Mutations in a minibinder against a pyridoxamine 5'-phosphate oxidase family protein

The target is a pyridoxamine 5'-phosphate oxidase family protein from Streptomycetaceae, or possibly one domain of it. Its binding site consists mostly of β-strands, where nonpolar side chains lie among charged ones.

Target sequence: MTLRAEHLDRGSALDLLAFARTGRVIYTVAAMPAVWPSRFHVAAGGDVLLQTPADSGLAQAIGGTLVAFEADDVGRSDGTGWCVTLLGRAMVGAEDPATGTVEIRILPESVHGRRFALPAVA

Starting minibinder, 78 residues: SVQRYFEAAFRLFLLKYEKGEFTEEKLKRQVRYLLKRHREIFGDEDAIEDFIAFIEDESDGVVTVRREGDDFVVTVSH

Predicted structure:
């Protein structure tokens, strides 16, 4: 039995992304790939918002750079689920002095979504 | 999942190349790095061939990969 992969349009992919609670930022440090798991939210229009300590390696490396953000839900035992990758430029906001965190906003340039479903039973 | 990380990383590197942030040589080095890491993590020849196919399909053939022993030869075309 082979799972069927369906490519999703931008709107459907963003809807799935907005449903997720955690994802991961994929970025570069000295041209090497790095990954940062985080909770996040999706703003109207599709921007990805997350918070991180202002002194974190992420906050210090990421401003103005192109990054990827990935979330998925593939924990089902039959392999059904979805994955979304969003590519865009990251902006780092001002530090919140009450929490010592910054907001990172990723502005989507492209969004790639796939849904995995079981074949129809006929 | 770990495979989705590799896919997202390749998409990012390809975009950086298209935007002029990566040179052709930097793209080759980063793709080779991804392939070596993939082999180290999965240890599965079918999985790496699937990842090579993803790379070639996602780049519409601009990035191609040949295997030479334990090495990966990455080519970027115009």
């Amino acid at each position: 039995m082979t799972l069927r992969a369906e490519h999703l349009d931008r709107g459907s992919a963003l809807d799935l992304l907005a449903f997720a609670r955690t994802g991961r930022v994929i970025y570069t440090v000295a041209a090497m790939p790095a990954v940062w798991p985080s909770r996040f939210h999706v703003a109207a229009g599709g921007d990805v918002l997350l918070q991180t300590p202002a002194d974190s390696g992420l906050a210090q490396a990421i401003g103005g750079t192109l990054v990827a953000f990935e979330a998925d839900d593939v924990g089902r035992s039959d392999g059904t689920g979805w994955c979304v990758t969003l590519l865009g430029r990251a902006m780092v906001g001002a530090e919140d002095p009450a929490t010592g965190t910054v907001e990172i906003r990723i502005l989507p340039e492209s969004v790639h979504g796939r849904r995995f479903a079981l074949p129809a039973v006929a | 999942s770990v495979q989705r990380y590799f896919e997202a990383a390749f998409r990012l590197f390809l975009l950086k190349y298209e935007k002029g942030e990566f040179t052709e040589e930097k793209l080759k080095r980063q793709v080779r790095y991804l392939l070596k890491r993939h082999r180290e993590i999965f240890g599965d020849e079918d999985a790496i061939e699937d990842f090579i196919a993803f790379i070639e399909d996602e780049s519409d053939g601009v990035v191609t990969v040949r295997r030479e022993g334990d090495d990966f030869v990455v080519t970027v075309s115009h």

All structures and binding outcomes here come from computational prediction, and none has been measured experimentally. The binder's first helix lies across the target's strands, while its second meets target residues Ala31 to Pro33. Each step mutates the best design so far, called the template, and is compared with it. Mutated residues always belong to the binder.

(1) With valine in place of Glu7, in the first helix, predicted binding is reduced. Glu7 forms a salt bridge with the target's Arg114, which a nonpolar side chain cannot do. The variant has no reliable modelled placement on the target, so its contacts are unknown, and the template keeps glutamate.

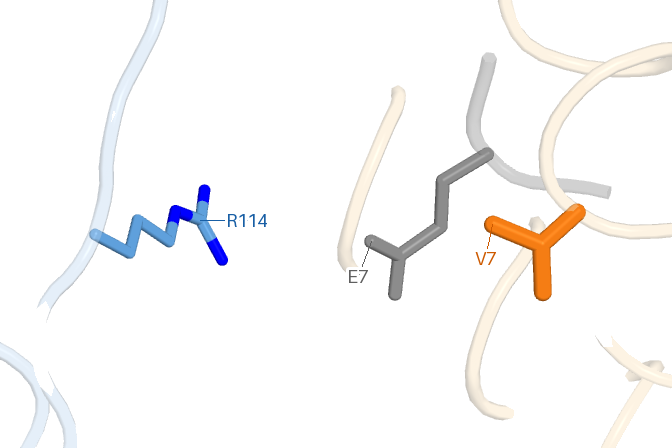
Valine in place of Glu7 near target Arg114, with the old side chain gray, the new one orange and target residues blue. The close-ups each come from a single predicted structure, whose polar contacts are dashed; only those that persist from model to model count as bonds in the text.

(2) Aspartate in place of Glu7 weakens the modelled interaction, and again the binder's position is uncertain. Aspartate preserves the charge but is a methylene group shorter, which suggests that pairing with the target's Arg114 takes reach as well as charge. Glu7 stays.

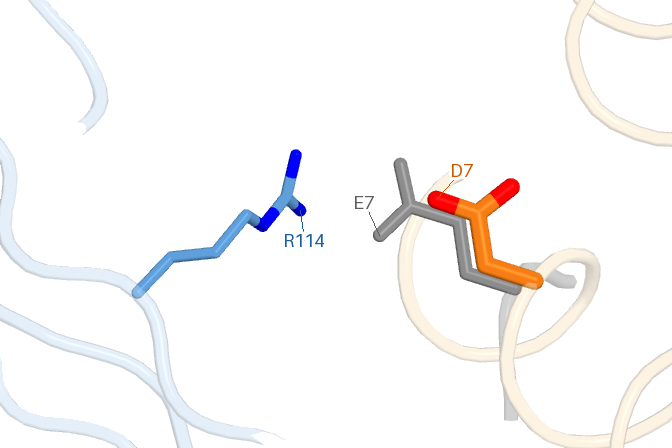
Aspartate in place of Glu7, with target Arg114.

(3) With serine in place of Gln30, in the second helix, the design is predicted to bind far better. Both side chains hydrogen-bond to the backbone of target Ala31. The new contacts arise elsewhere: binder Ala8, Leu12 and Phe13 meet target Thr85, Tyr27 and Thr28, respectively. The shorter side chain may let the first helix settle closer while preserving the bond. Ser30 enters the template.

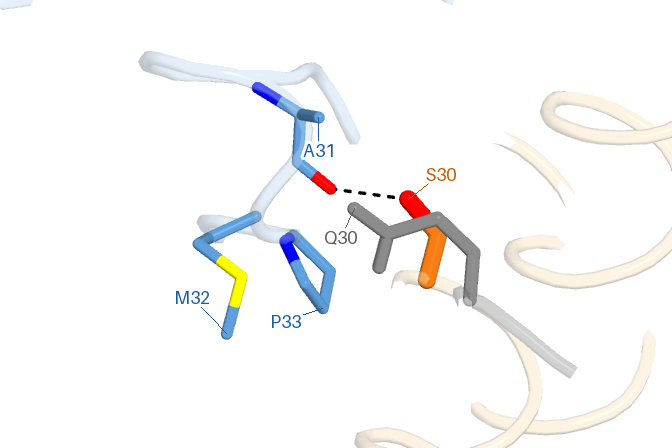
Serine in place of Gln30, beside target Ala31, Met32 and Pro33.

(4) Asparagine in place of Lys16, in the first helix, makes the modelled interaction much weaker. Lysine lies against target Thr28 and Leu66 and hydrogen-bonds to the Leu66 backbone, whereas asparagine retains only the contact with Leu66. Binder Ala8 and Leu15 also lose target Thr85 and Leu87. A short polar group seems a poor substitute for lysine's long hydrocarbon stem, and the mutation is dropped.

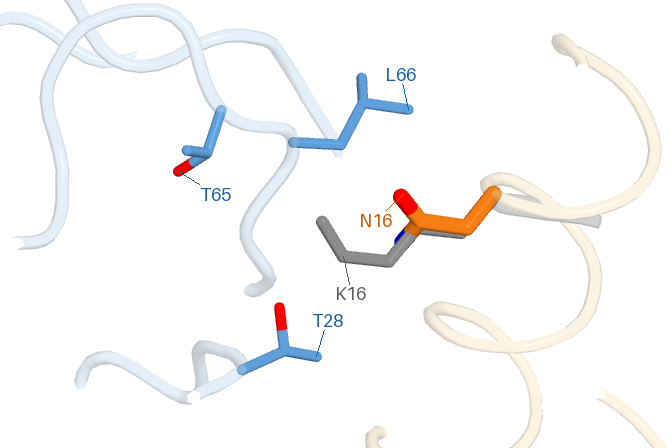
Asparagine in place of Lys16, with target Thr28, Thr65 and Leu66.

(5) The design with alanine in place of Lys16 is predicted to bind worse. Its methyl group only grazes target Leu66, and both the Thr28 contact and the backbone hydrogen bond disappear. Alanine probably leaves too much of this surface uncovered, although it costs less than asparagine. Lys16 is retained.

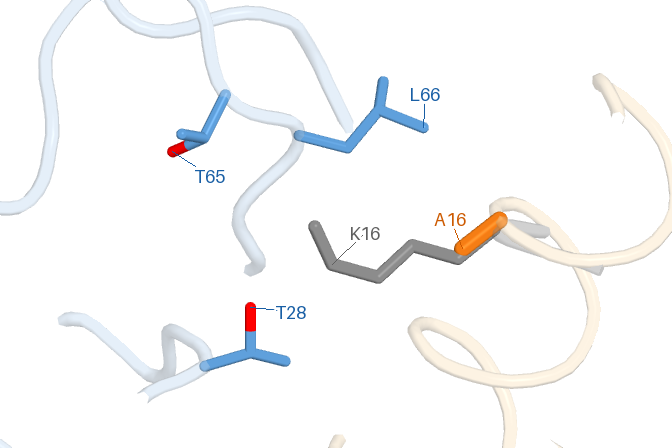
Alanine in place of Lys16, with target Thr28, Thr65 and Leu66.

(6) Proline in place of Arg4, together with arginine in place of Glu58, improves predicted binding. Proline, often well accommodated at the start of a helix, keeps the contacts with target Glu70 and Cys83 and removes a positive charge near target Arg114. The backbone of binder Val2 now hydrogen-bonds to Arg114, while that of Ser1 releases target Asp72. In the third helix, Glu58 only brushes target His112, and Arg58 has no lasting contact. Relief of repulsion is plausible, but neither mutation can be credited separately. Both are carried forward.

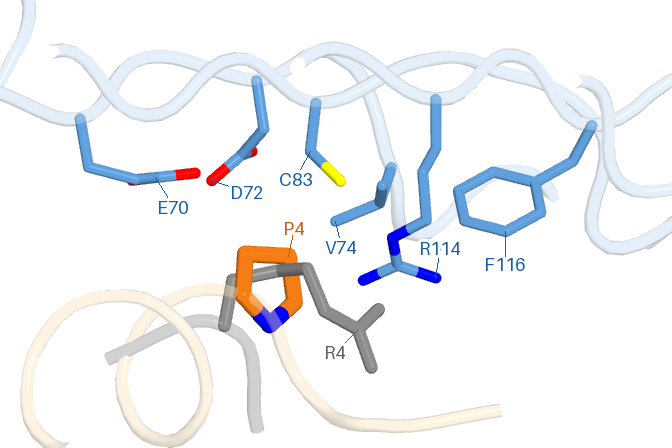
Proline in place of Arg4, with target residues including Glu70, Cys83 and Arg114.

(7) With tryptophan in place of Leu12, predicted binding is sharply reduced. Leucine occupies the middle of the first helix's binding face, among target Ile26, Tyr27, Leu66, Val67 and Leu87. The variant cannot be placed reliably, so crowding by the large indole ring is a likely but unconfirmed explanation. The template keeps leucine.

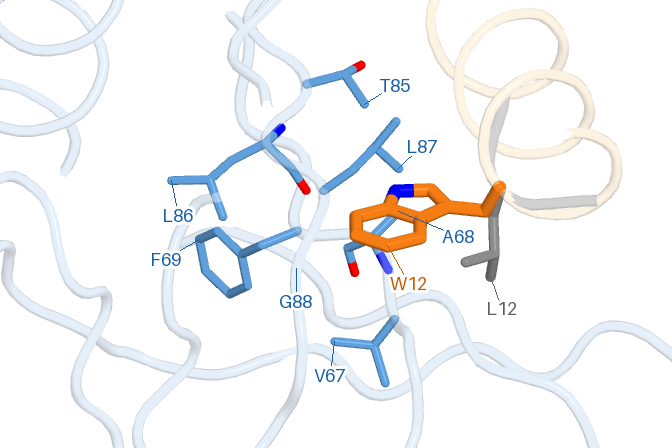
Tryptophan in place of Leu12, laid onto the earlier design's pose, with target residues including Val67, Ala68, Thr85 and Leu87.

(8) The modelled interaction gets weaker with serine in place of Glu21 and asparagine in place of Ser30. Glu21, in the loop after the first helix, touches target Leu66 and forms a salt bridge with Arg89; serine does neither. Asn30 preserves the bond to the target's Ala31 backbone, but the Tyr27 and Thr28 contacts gained in step 3 vanish. The missing charge, the added bulk or both could be responsible, and neither mutation is kept.

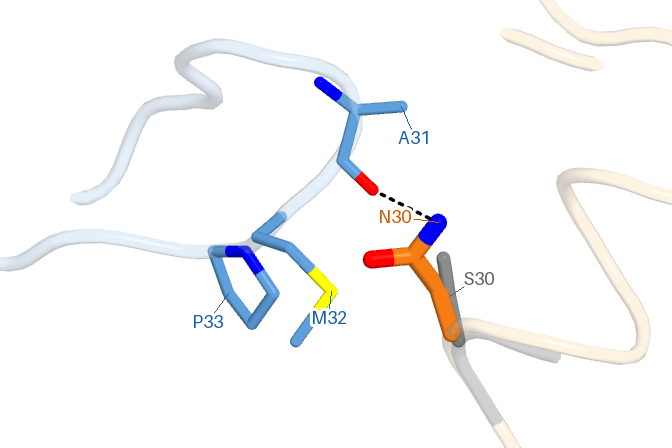
Asparagine in place of Ser30, beside target Ala31, Met32 and Pro33.

(9) Glutamine in place of Lys26, in the second helix, strengthens the modelled interaction. Both residues rest against target Ala31, so the contacts do not explain the gain, though a neutral side chain may sit more comfortably beside this nonpolar residue. Gln26 joins the template.

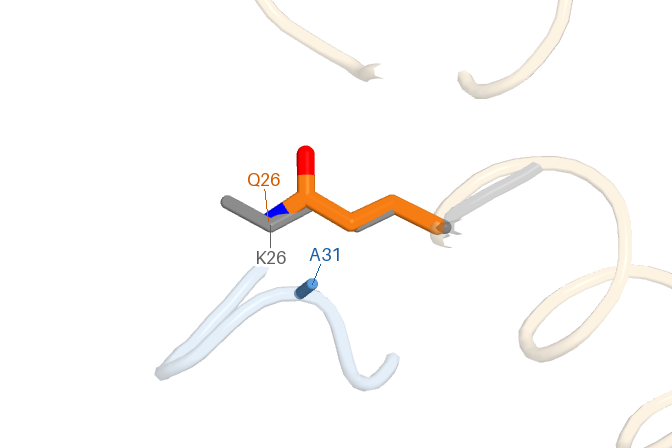
Glutamine in place of Lys26, next to target Ala31.

(10) With tyrosine in place of Ala9, in the first helix, the design is predicted to bind far worse. Alanine just reaches target Ile26, whereas tyrosine presses against both Ile26 and Pro33. However, binder Tyr5 moves from Ile26 to target Arg24 and Glu70, and Pro4 loses Glu70 and Asp72. The ring appears to gain its contacts by displacing the start of the helix. Ala9 stays.

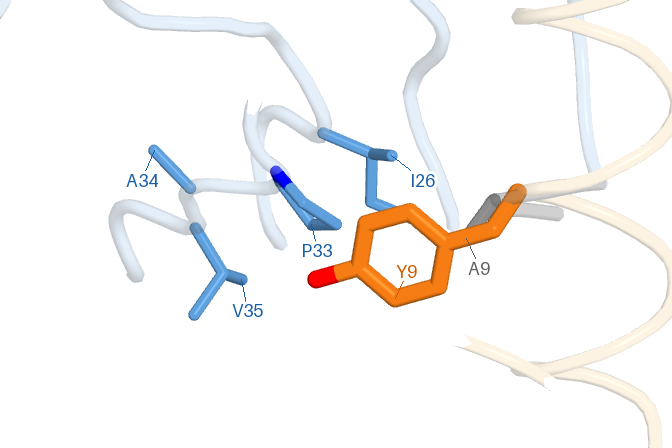
Tyrosine in place of Ala9, with target Ile26, Pro33, Ala34 and Val35.

(11) Threonine in place of Ala8 and leucine in place of Ala9 greatly reduce predicted binding. Thr8 keeps target Thr85 but loses Glu70, while Leu9, like tyrosine, reaches Ile26 and Pro33. Binder Pro4 again loses target Glu70 and Asp72, and Val2 loses its bond to Arg114. The resemblance to step 10 suggests crowding at position 9, though threonine may contribute. Both alanines are retained.

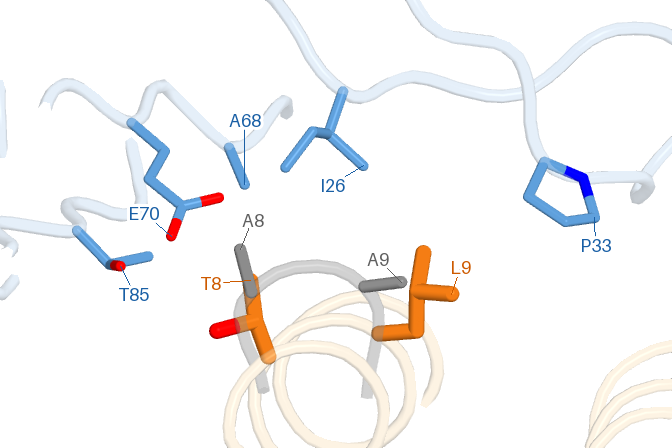
Threonine in place of Ala8 and leucine in place of Ala9, with target residues including Ile26, Pro33, Glu70 and Thr85.

(12) Leucine in place of Lys16 leaves predicted binding essentially unchanged. It stays against target Leu66 but gives up Thr28 and the backbone hydrogen bond, and a few neighbouring contacts also lapse. Read with steps 4 and 5, this suggests that a sizeable hydrocarbon surface against Leu66 can suffice without the charge or the bond. With no gain, the template keeps lysine.

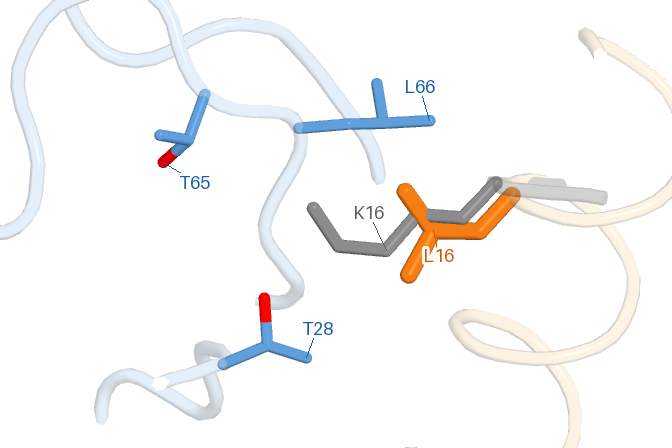
Leucine in place of Lys16, with target Thr28, Thr65 and Leu66.

(13) The variant with glutamine in place of Leu15 and arginine in place of Tyr33 is predicted to bind worse. In the first helix, Gln15 still meets target Leu66 and Leu87, and now hydrogen-bonds to Glu109, which leucine simply touches. In the second, Arg33 retains tyrosine's contacts with target Met32 and Pro33. Both mutations bring more polar groups against nonpolar surfaces, a cost the new bond may not repay. Neither is kept.

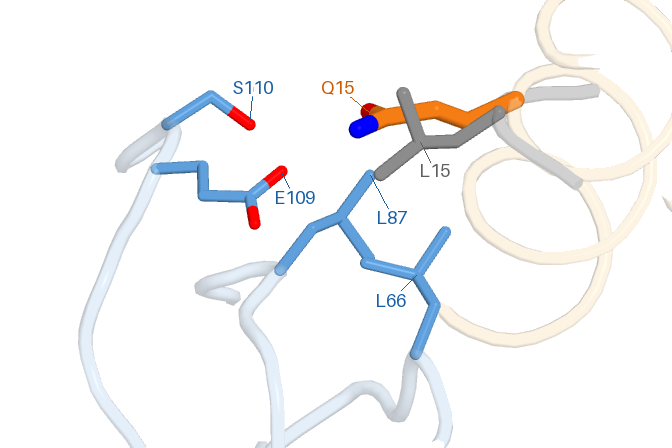
Glutamine in place of Leu15, with target Leu66, Leu87, Glu109 and Ser110.

(14) Arginine in place of Pro4 and glutamine in place of Ser30, both starting residues, make the modelled interaction much weaker. In the current template, proline touches target Glu70, Asp72, Val74 and Cys83; arginine keeps only Glu70 and Cys83 and returns a positive charge near Arg114. Gln30 still bonds to the target's Ala31 backbone, but binder Leu12 loses target Tyr27 and Val2 loses Arg114. This agrees with steps 3 and 6 without separating the effects, and the template stands.

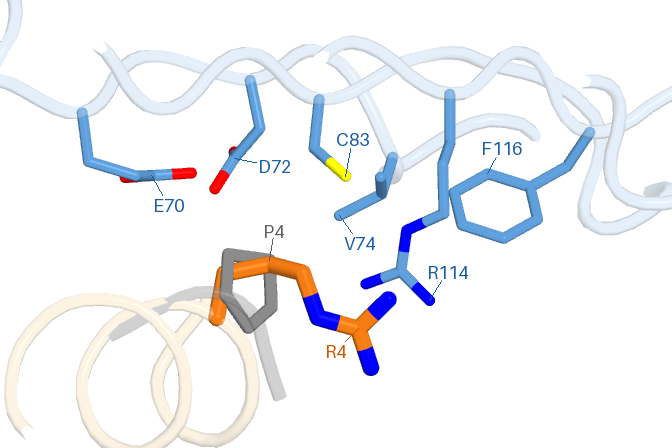
Arginine in place of Pro4, with target residues including Glu70, Asp72, Val74, Cys83 and Arg114.

(15) Predicted binding is reduced with tyrosine in place of Arg11 and tyrosine in place of Phe22. In the first helix, Tyr11 still contacts target Leu87 and His112 but lacks arginine's hydrogen bond to His112. In the loop, Phe22 lies against target Thr28 and Ala31, which Tyr22 only skims. Either loss could account for the result, and both mutations are dropped.

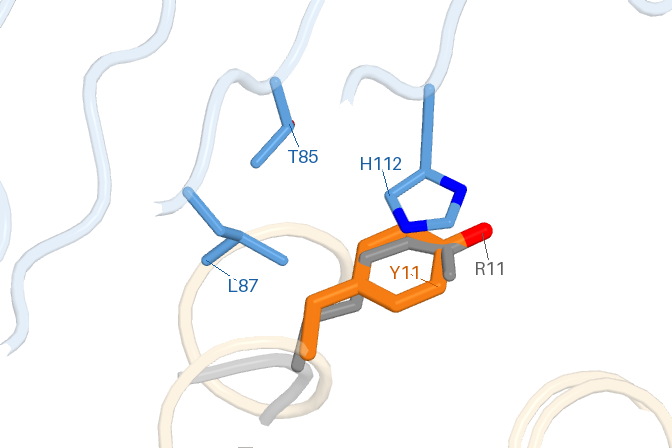
Tyrosine in place of Arg11, with target Thr85, Leu87 and His112.

(16) With tryptophan in place of Pro4 and glutamine in place of Leu15, the modelled interaction gets weaker. Tryptophan reaches target Arg114 and Phe116 but gives up Val74, and binder Val2 loses its backbone bond to Arg114. Gln15 again hydrogen-bonds to target Glu109. Its presence here and in step 13 casts suspicion on it, although it is never tested alone. The template is unchanged.

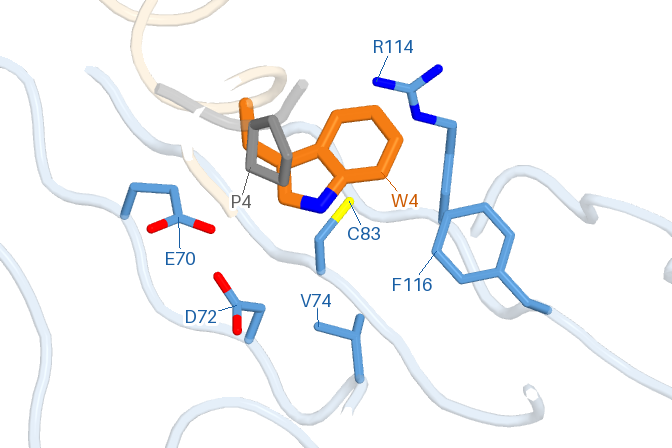
Tryptophan in place of Pro4, with target residues including Glu70, Cys83, Arg114 and Phe116.

The best design overall is the template from step 9, which differs from the start by Pro4, Gln26, Ser30 and Arg58. It is predicted to bind far better than the starting design, and its interface is modelled with confidence.

Final sequence: SVQPYFEAAFRLFLLKYEKGEFTEEQLKRSVRYLLKRHREIFGDEDAIEDFIAFIEDRSDGVVTVRREGDDFVVTVSH

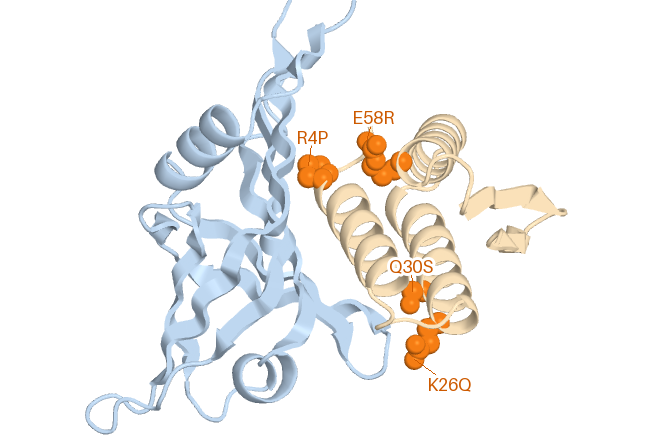
The whole final complex, with the target pale blue, the binder pale orange and side chains that differ from the start as orange spheres.

Against this target, the predictions favor a first helix that fits closely onto the strands. Leucine at binder position 12 fills the nonpolar centre around target Ile26, Val67 and Leu87, position 9 needs to stay small, and position 16 suits lysine or leucine against target Leu66. Around this centre, the models favor glutamate at 7 for target Arg114, and serine at 30 and glutamine at 26 beside target Ala31.

Paired mutations give more tentative support to Pro4, Ala8 and Leu15, to Arg11 and Glu21 as partners for target His112 and Arg89, and to aromatic Phe22 and Tyr33 along the target's Thr28 to Pro33 stretch. The predictions argue against bulky rings at 9 or 12, short side chains at 7 or 16, a long one at 30 and, less certainly, a positive charge at 4. In these models, an added contact is of little value if it disturbs the fit of the rest of the helix.